# Reshaping a nanobody against a phage minor tail protein

The target is a minor tail protein, or possibly one domain of it, from an unclassified Caudoviricetes phage.

Target sequence: MASNLQRIANHTDINVSVANNLITVPSNKQYLLKSLYLFNSRSDTLSITYSVYLVPPERPFNIAEVGAPAKTSLLWNQIIVPGELHTKEFNLLVMNPGDKLVIYTGSANGVVAHAHGLVIE

The binder is a 121-residue nanobody, numbered sequentially along its chain, not by an antibody scheme.

Starting nanobody: QVQLQESGGGLEQPGGSLRLSCATSGVTSSIDNIGWYRQAPGKQRELVATFGRDGSTNYADFVEGRFTISRDNAKNTVYLQMNGLRPEDTAVYYCHALEIDRKNPRFLGYWGQGTQVTVSS

In silico complex, binder last:
Amino acid sequence: MASNLQRIANHTDINVSVANNLITVPSNKQYLLKSLYLFNSRSDTLSITYSVYLVPPERPFNIAEVGAPAKTSLLWNQIIVPGELHTKEFNLLVMNPGDKLVIYTGSANGVVAHAHGLVIE
Amino acid sequence: QVQLQESGGGLEQPGGSLRLSCATSGVTSSIDNIGWYRQAPGKQRELVATFGRDGSTNYADFVEGRFTISRDNAKNTVYLQMNGLRPEDTAVYYCHALEIDRKNPRFLGYWGQGTQVTVSS
């Protein structure tokens, strides 16, 4: 078993109104997600709404779940203002083969994401 | 608290046009994003076009300039003008609104019942 700390998702622009697959775990690997960074890079005053999902391969993400009263894959949602950096550090977030980390934004383009963690083969 | 009703679907020939309407009612001042998605049989629901909170429009790549989203605030109605229709545009078209509670950040998503668009081959 080999493991390395890595930047799992490099400087990724988040496209508005779609499911953004920030991370997809390959079939031969396991990830321990350590940190997620989200930055609102807009130069105006527009705050962006976002939601983050941990999605198993058995139940693919369905865009109809965004804002649904019953939460199935949602980890959290939040509002991020221009120039703001949101950081989320995980003590133990295991991502198995086929798992996805999905980000949805509803307001506008402008969110940039990065992720770091341990890659286990 | 937001209700959406689509209309305007139907059967068209390739190259033809349709105009879809989404009437909104209820409390609309907190809508963060509104627009159109579509779902063909056996496929995932996908973005077509949206208005963001800043009034900007976003289109899926497959639209290729053929569809135009517009809004009539006096009628609380969002439209999708569909020109240059192709058989691959055959799908159920859904209106979607994303509402946000900024005081306690929480997303509420609303979907209409859908309207069928069929483009004969």

The site spans target strands carrying Thr49, Ile79 and Tyr104, loops around Ser17, Arg42, Gly67 and Ser107, and a helical patch at Ile63 and Ala64. The nanobody meets it with all three CDR loops and part of its framework.

Structures and outcomes here are computed by a prediction model, and none comes from an assay. Each round mutates the incumbent, the best design so far, and is compared with it.

## CDR3 and CDR1 around the target's Thr49 and Ser107

Round 1 changes the binder's Arg53 to Ala, Pro105 to Asn and Phe107 to Ser. Arg53 lies against the target's Leu46, Pro105 against Gln78 and Ile79, and Phe107 across Thr49, Tyr50 and Ser51. Computed binding holds about level, so the starting design remains the incumbent. Ala53 keeps a backbone hydrogen bond to the target's Ser107, Asn105 only grazes the surface, and the binder's new serine hydrogen-bonds to Asn77. That polar contact may offset the lost packing.

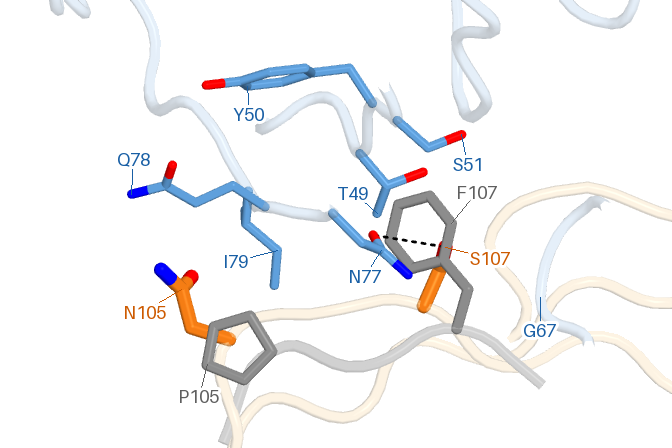
Phe107 to Ser and Pro105 to Asn near Thr49, Asn77 and Ile79, with old side chains gray, new ones orange and target residues blue. Throughout, dashed lines are the polar contacts of just the one model drawn; the text goes by what most predictions agree on, which may be fewer bonds.

Round 2 turns Asp32, in CDR1, to Leu. The aspartate hydrogen-bonds to the target's Thr49 and Ser107, including the serine's backbone. This design comes out far behind in the prediction. Leucine rests against Gly106 and Ser107 without those bonds, and the binder's Pro105 loses Gln78. A hydrocarbon side chain probably leaves the target's polar groups without a partner.

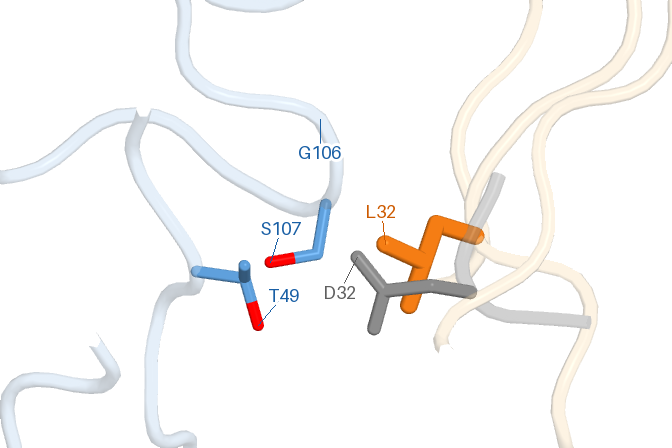
Asp32 to Leu beside the target's Thr49, Gly106 and Ser107.

Round 3 revisits the trio that touches the target's Leu46, Ile79 and Thr49, with Arg53 to His, Pro105 to Asn and Phe107 to Asp. Computed binding goes down. His53 preserves the arginine's contacts and Asn105 is again marginal, while Asp107 hydrogen-bonds to Thr49 but gives up Tyr50 and Ser51. A charge may sit poorly here, though the mutations cannot be judged separately.

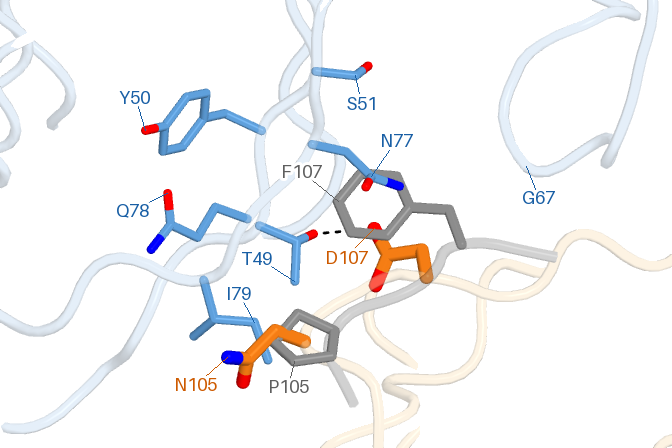
Phe107 to Asp and Pro105 to Asn, with the target's Thr49, Tyr50 and Ile79.

Round 4 pairs Asp32 to His with Asn33 to Met, replacing hydrogen-bond partners of the target's Thr49 and Ser107, and of Ser17, respectively. The pair comes out behind in the prediction. Histidine still bonds to Ser107 but not to Thr49, and methionine merely brushes Ser17. The thinner polar network is a likely cause.

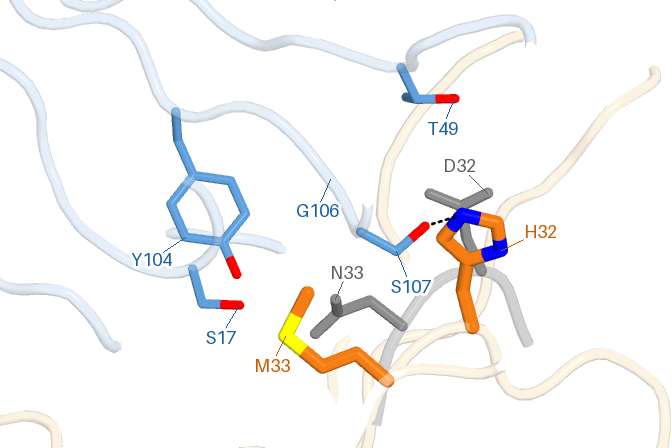
Asp32 to His and Asn33 to Met among the target's Ser17, Thr49 and Ser107.

Round 5 tries Asp32 to Val alone, again at the contact with the target's Thr49 and Ser107. Computed binding falls. Like leucine, valine touches Gly106 and Ser107 without hydrogen bonding, which suggests that a smaller nonpolar group still lacks the chemistry this spot prefers.

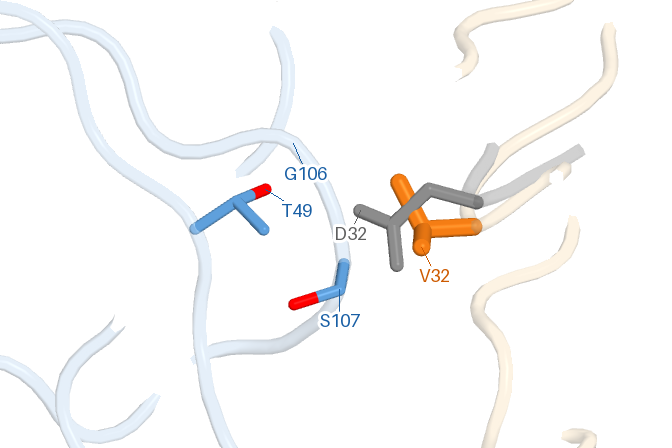
Asp32 to Val next to the target's Thr49, Gly106 and Ser107.

## The target's Ser17 loop and neighboring strands

Round 6 combines Thr50 to Tyr, in CDR2, with Ile100 to Gln, in CDR3. The threonine hydrogen-bonds to the target's Ser17, and the isoleucine leans on Thr49. The prediction puts this variant behind. Tyrosine contacts Ile63 in place of Ser17, while glutamine adds a hydrogen bond to Thr49. Losing Ser17 may cost more than the new contacts return.

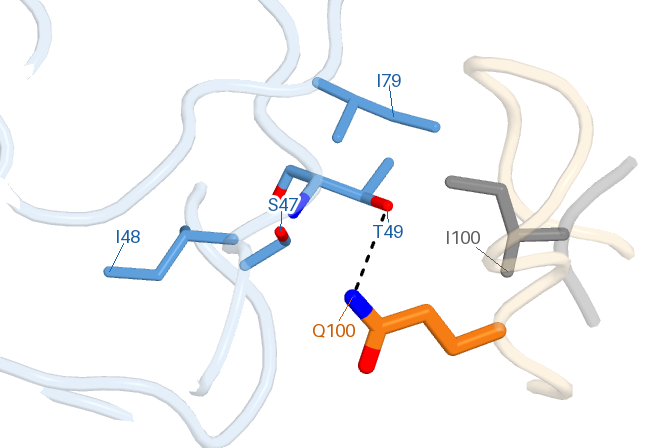
Ile100 to Gln near the target's Ser47, Thr49 and Ile79.

Round 7 mutates Phe107 to Lys, replacing the ring that covers the target's Thr49, Tyr50 and Ser51. Computed binding drops. Lysine bonds to the Thr49 backbone but leaves the other residues uncovered. A flexible, charged chain seems a poor substitute for a flat ring on this strand.

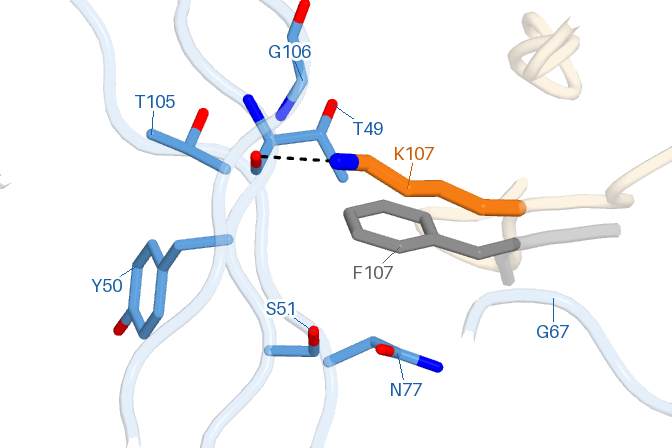
Phe107 to Lys over the target's Thr49, Tyr50 and Ser51.

Round 8 brings Arg53 to Leu, Arg102 to Asn and Phe107 to Thr. Arg53 meets the target's Leu46 and Ser107, Arg102 has no stable partner, and Phe107 covers the Thr49 strand. The combination falls behind in the prediction. Leu53 and Thr107 make only glancing contact, Asn102 remains unengaged, and Pro105 loses the target's Gln78. Unlike the serine of round 1, threonine gains no bond to Asn77, so the lost packing may go uncompensated.

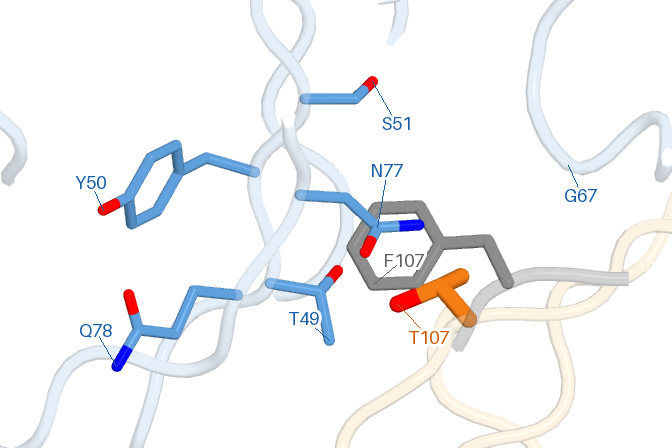
Phe107 to Thr, with the target's Thr49, Tyr50 and Asn77.

Round 9 changes Leu98 to Tyr where CDR3 presses on the target's Val66 and Tyr104. Computed binding goes down. Tyrosine keeps those neighbors and adds Gly106, but the binder's Pro105 slips off Gln78. The larger ring may nudge the loop out of place, although the contacts do not settle this.

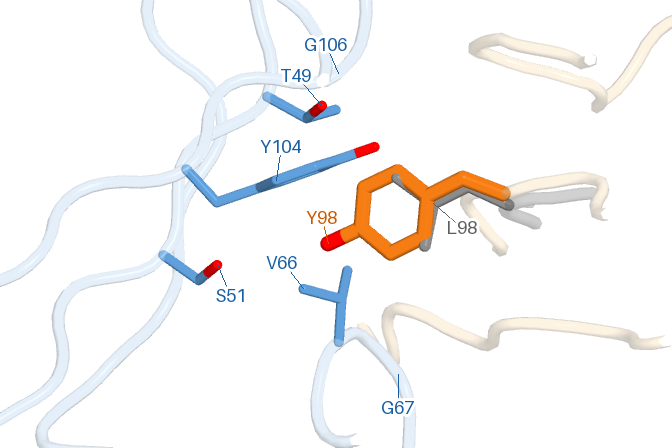
Leu98 to Tyr among the target's Val66, Tyr104 and Gly106.

## CDR2 and the flanks of the site

Round 10 introduces Asn58 to Lys, Ile100 to Val and Leu108 to Lys. The original residues touch the target's Val16, Thr49 and, faintly, Gly67, respectively. Computed binding is essentially unchanged, and the incumbent stays. Lys58 lies along Ser17 and Val18, Val100 retains Thr49, and Lys108 stays peripheral. The changes appear to trade like for like.

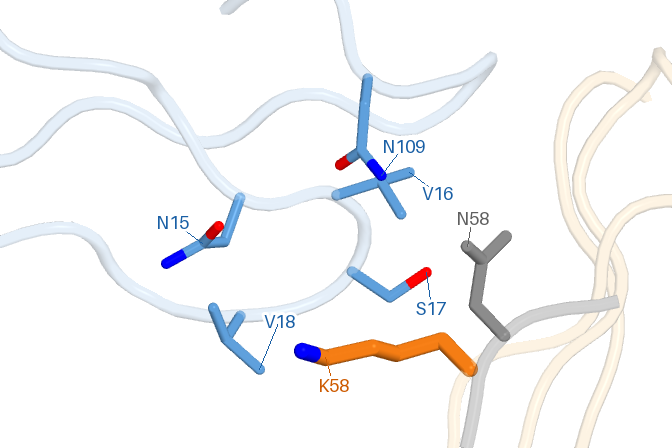
Asn58 to Lys beside the target's Asn15, Val16, Ser17 and Val18.

Round 11 takes Asp54 to Trp. The aspartate forms a salt bridge with the target's Arg42 and contacts Leu46. The mutant comes out behind in the prediction. Tryptophan keeps Leu46 but cannot pair with the arginine's charge, and Pro105 again loses the target's Gln78. The missing salt bridge is the simplest explanation.

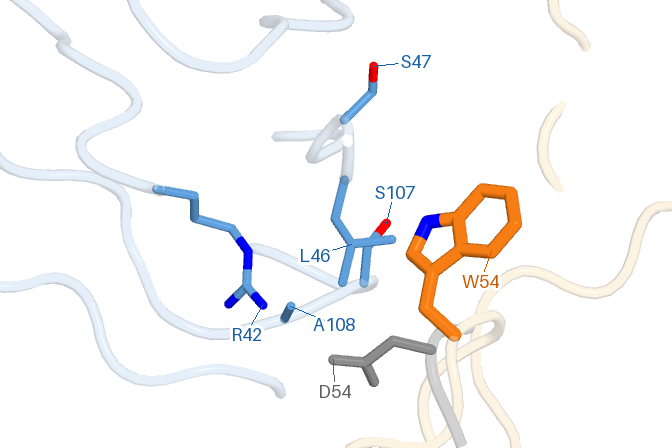
Asp54 to Trp near the target's Arg42 and Leu46.

Round 12 joins Gly52 to Leu with Asn58 to Lys. The glycine scarcely reaches the target's Ser107, while the asparagine sits against Val16. This design comes out ahead in the prediction and becomes the incumbent, carrying both mutations forward. Leu52 and Lys58 now both contact Val16, and the lysine hydrogen-bonds to Asn15. Together they plausibly cover a nonpolar side chain and secure its polar neighbor. Round 10 hints that lysine is not enough, but neither mutation is tested alone.

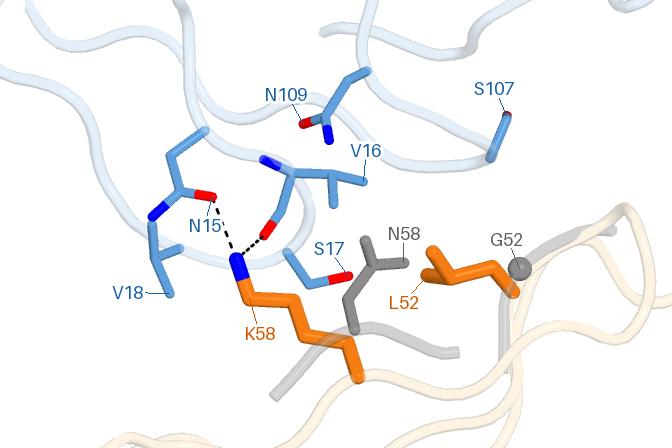
Gly52 to Leu and Asn58 to Lys around the target's Asn15, Val16 and Ser17.

## CDR3 from the target's Ile79 to Val66

Round 13 makes Pro105 to Asp, Phe107 to Tyr and Leu108 to Arg. In the new incumbent, Pro105 touches the target's Ile79, Phe107 meets Thr49, Tyr50 and Asn77, and Leu108 skims Gly67. Computed binding declines. Tyrosine adds hydrogen bonds to Tyr50 and Ser51, framework bonds to Tyr104 and Ala64 appear, and Arg108 stays marginal. Asp105 largely lets go of Ile79, but the contacts do not clearly explain the decline.

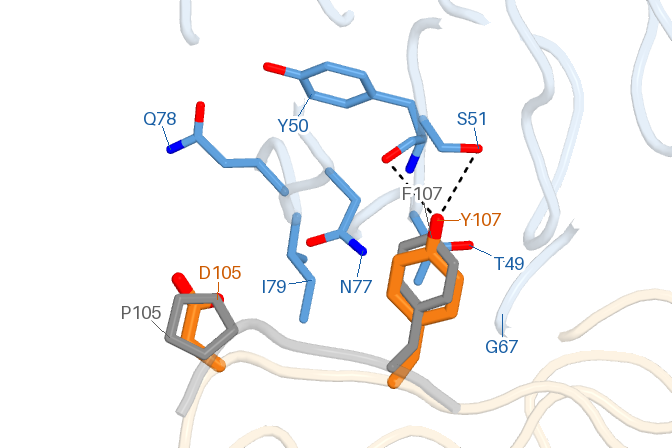
Phe107 to Tyr and Pro105 to Asp, with the target's Tyr50, Ser51 and Ile79.

Round 14 groups Glu99 to Gln, Ile100 to Val and Leu108 to Arg. Glu99 has no lasting target contact, Ile100 touches the target's Thr49 and Ile79, and Leu108 skims Gly67. Computed binding goes up, and all three enter the incumbent. Val100 keeps Thr49, while Gln99 and Arg108 engage little or nothing. Elsewhere, the binder's Arg102 settles against Ile79 and Phe107 against Ser51. The benefit may come indirectly from loop shape or charge, and no single mutation can claim it.

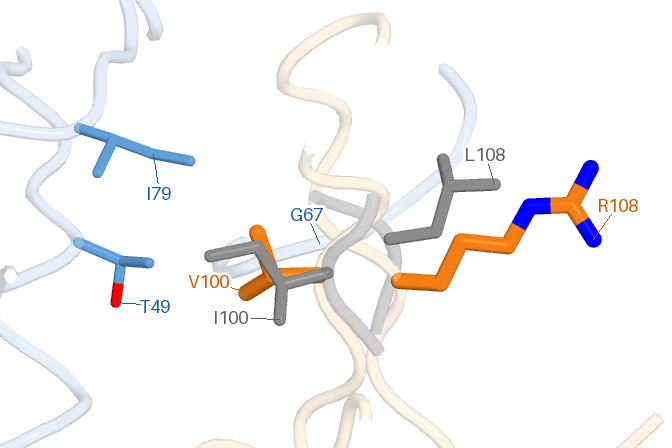
Ile100 to Val and Leu108 to Arg, with the target's Thr49, Gly67 and Ile79.

Round 15 changes only Gly109 to Phe, at a residue whose backbone hydrogen-bonds to the backbone of the target's Gly67. The prediction puts it ahead, making it the incumbent. That bond disappears, but the ring nestles against Val66 and Tyr104, probably burying nonpolar surface that glycine cannot cover. Other contacts shift too: the binder's Tyr37 bonds to Tyr104, Asn33 moves from Tyr104 and Gly106 to Ser107, and Asp32 releases Thr49.

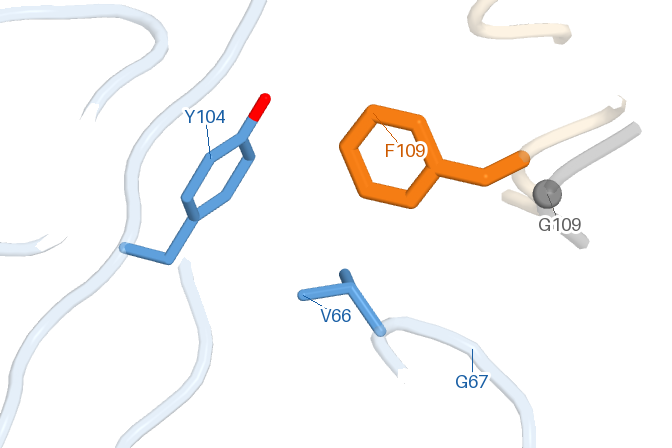
Gly109 to Phe beside the target's Val66, Gly67 and Tyr104.

## The target's Ser107 loop and Thr49 strand

Round 16 applies Asp32 to Asn and Arg102 to Asn. In this incumbent they hydrogen-bond to the target's Ser107 and Ser47, respectively. Computed binding goes down sharply. Both residues lose these bonds, and despite some new contacts elsewhere, Leu98 leaves the target's Thr49 and Phe107 leaves Asn77. Asparagine matches aspartate's size, so the charge may matter, but the change at 102 could share the blame.

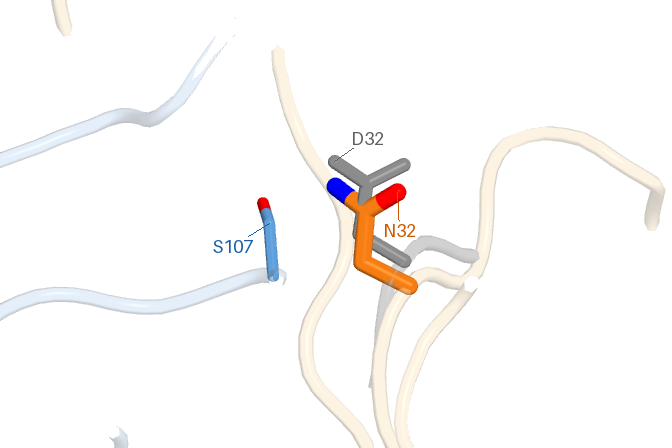
Asp32 to Asn next to the target's Ser107.

Round 17 couples Asn33 to Ser with Leu98 to Ile. Asn33 bonds to the backbone of the target's Ser107, and Leu98 lies against Thr49 and Gly106. The design lands far behind in the prediction. Serine makes no persistent contact and isoleucine only grazes the target. Serine is probably too short, and isoleucine's earlier branch may spoil the fit.

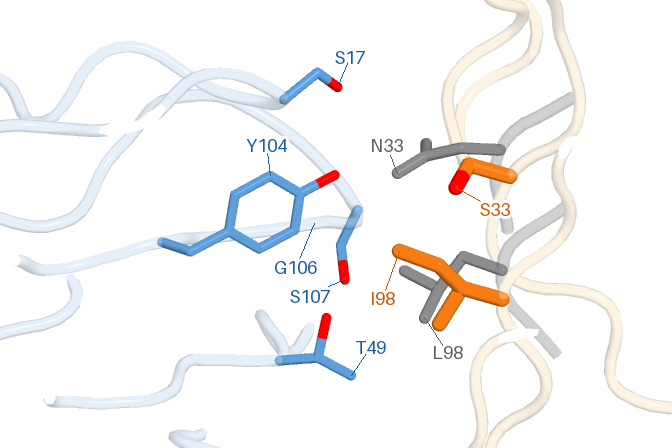
Leu98 to Ile and Asn33 to Ser near the target's Thr49, Gly106 and Ser107.

Round 18 tests Phe107 to Tyr alone, where the ring contacts the target's Thr49 and Asn77. Computed binding goes down. Tyrosine keeps those contacts and adds hydrogen bonds to Tyr50 and Ser51, while the binder's Leu98 loses Thr49. Burying the hydroxyl may cost more than its bonds repay, or it may disturb nearby packing.

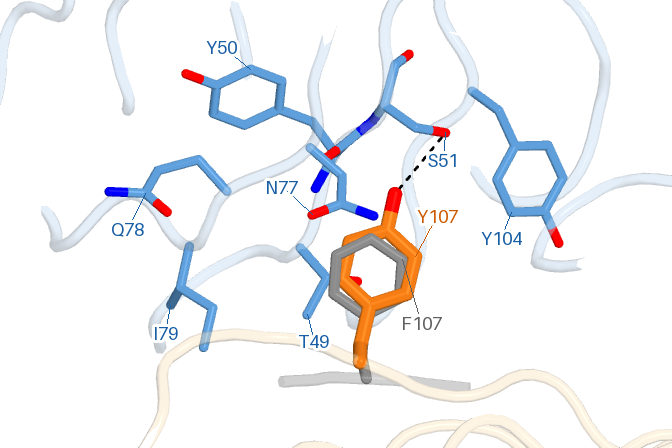
Phe107 to Tyr, with the target's Thr49, Tyr50, Ser51 and Asn77.

## The interface as a whole

The best design is the one from round 15, carrying Gly52 to Leu, Asn58 to Lys, Glu99 to Gln, Ile100 to Val, Leu108 to Arg and Gly109 to Phe. It comes out far ahead of the start in the prediction, with a confidently modelled interface.

Final nanobody: QVQLQESGGGLEQPGGSLRLSCATSGVTSSIDNIGWYRQAPGKQRELVATFLRDGSTKYADFVEGRFTISRDNAKNTVYLQMNGLRPEDTAVYYCHALQVDRKNPRFRFYWGQGTQVTVSS

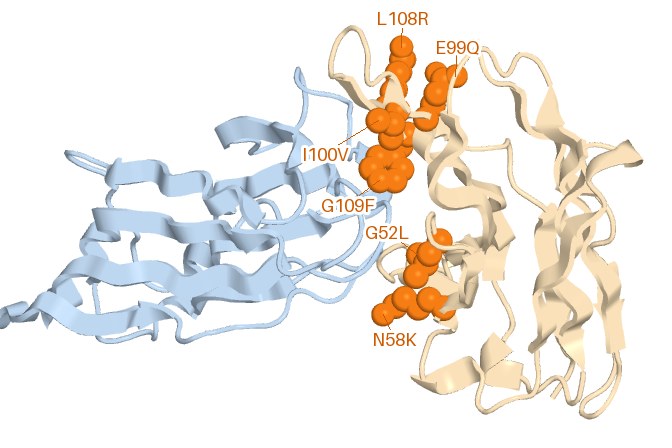
The final complex, with the target pale blue, the binder pale orange and side chains that differ from the start as orange spheres.

The predictions favor short polar side chains facing the target's Ser107, namely Asp32 and Asn33, and an acid at binder position 54 opposite the target's Arg42. They also favor nonpolar cover: Phe109 on the target's Val66 and Tyr104, Leu98 and Phe107 around Thr49, and Leu52 on Val16, accompanied by Lys58 reaching Asn15. Gln99, Val100 and Arg108 are supported only as a group. The binder's Tyr37, Arg45 and Trp111 hold the target's Ile63 and Ala64 in the model, but are never varied.

The predictions argue against nonpolar residues at binder position 32, giving up the salt bridge at 54, and enlarging or rebranching Leu98. At binder position 107, designs with a charge or a tyrosine all fall behind, and serine only breaks even in combination. An added hydrogen bond does not by itself raise computed binding here, whereas side chains that cover the target's nonpolar patches in place of a glycine feature in two of the gains.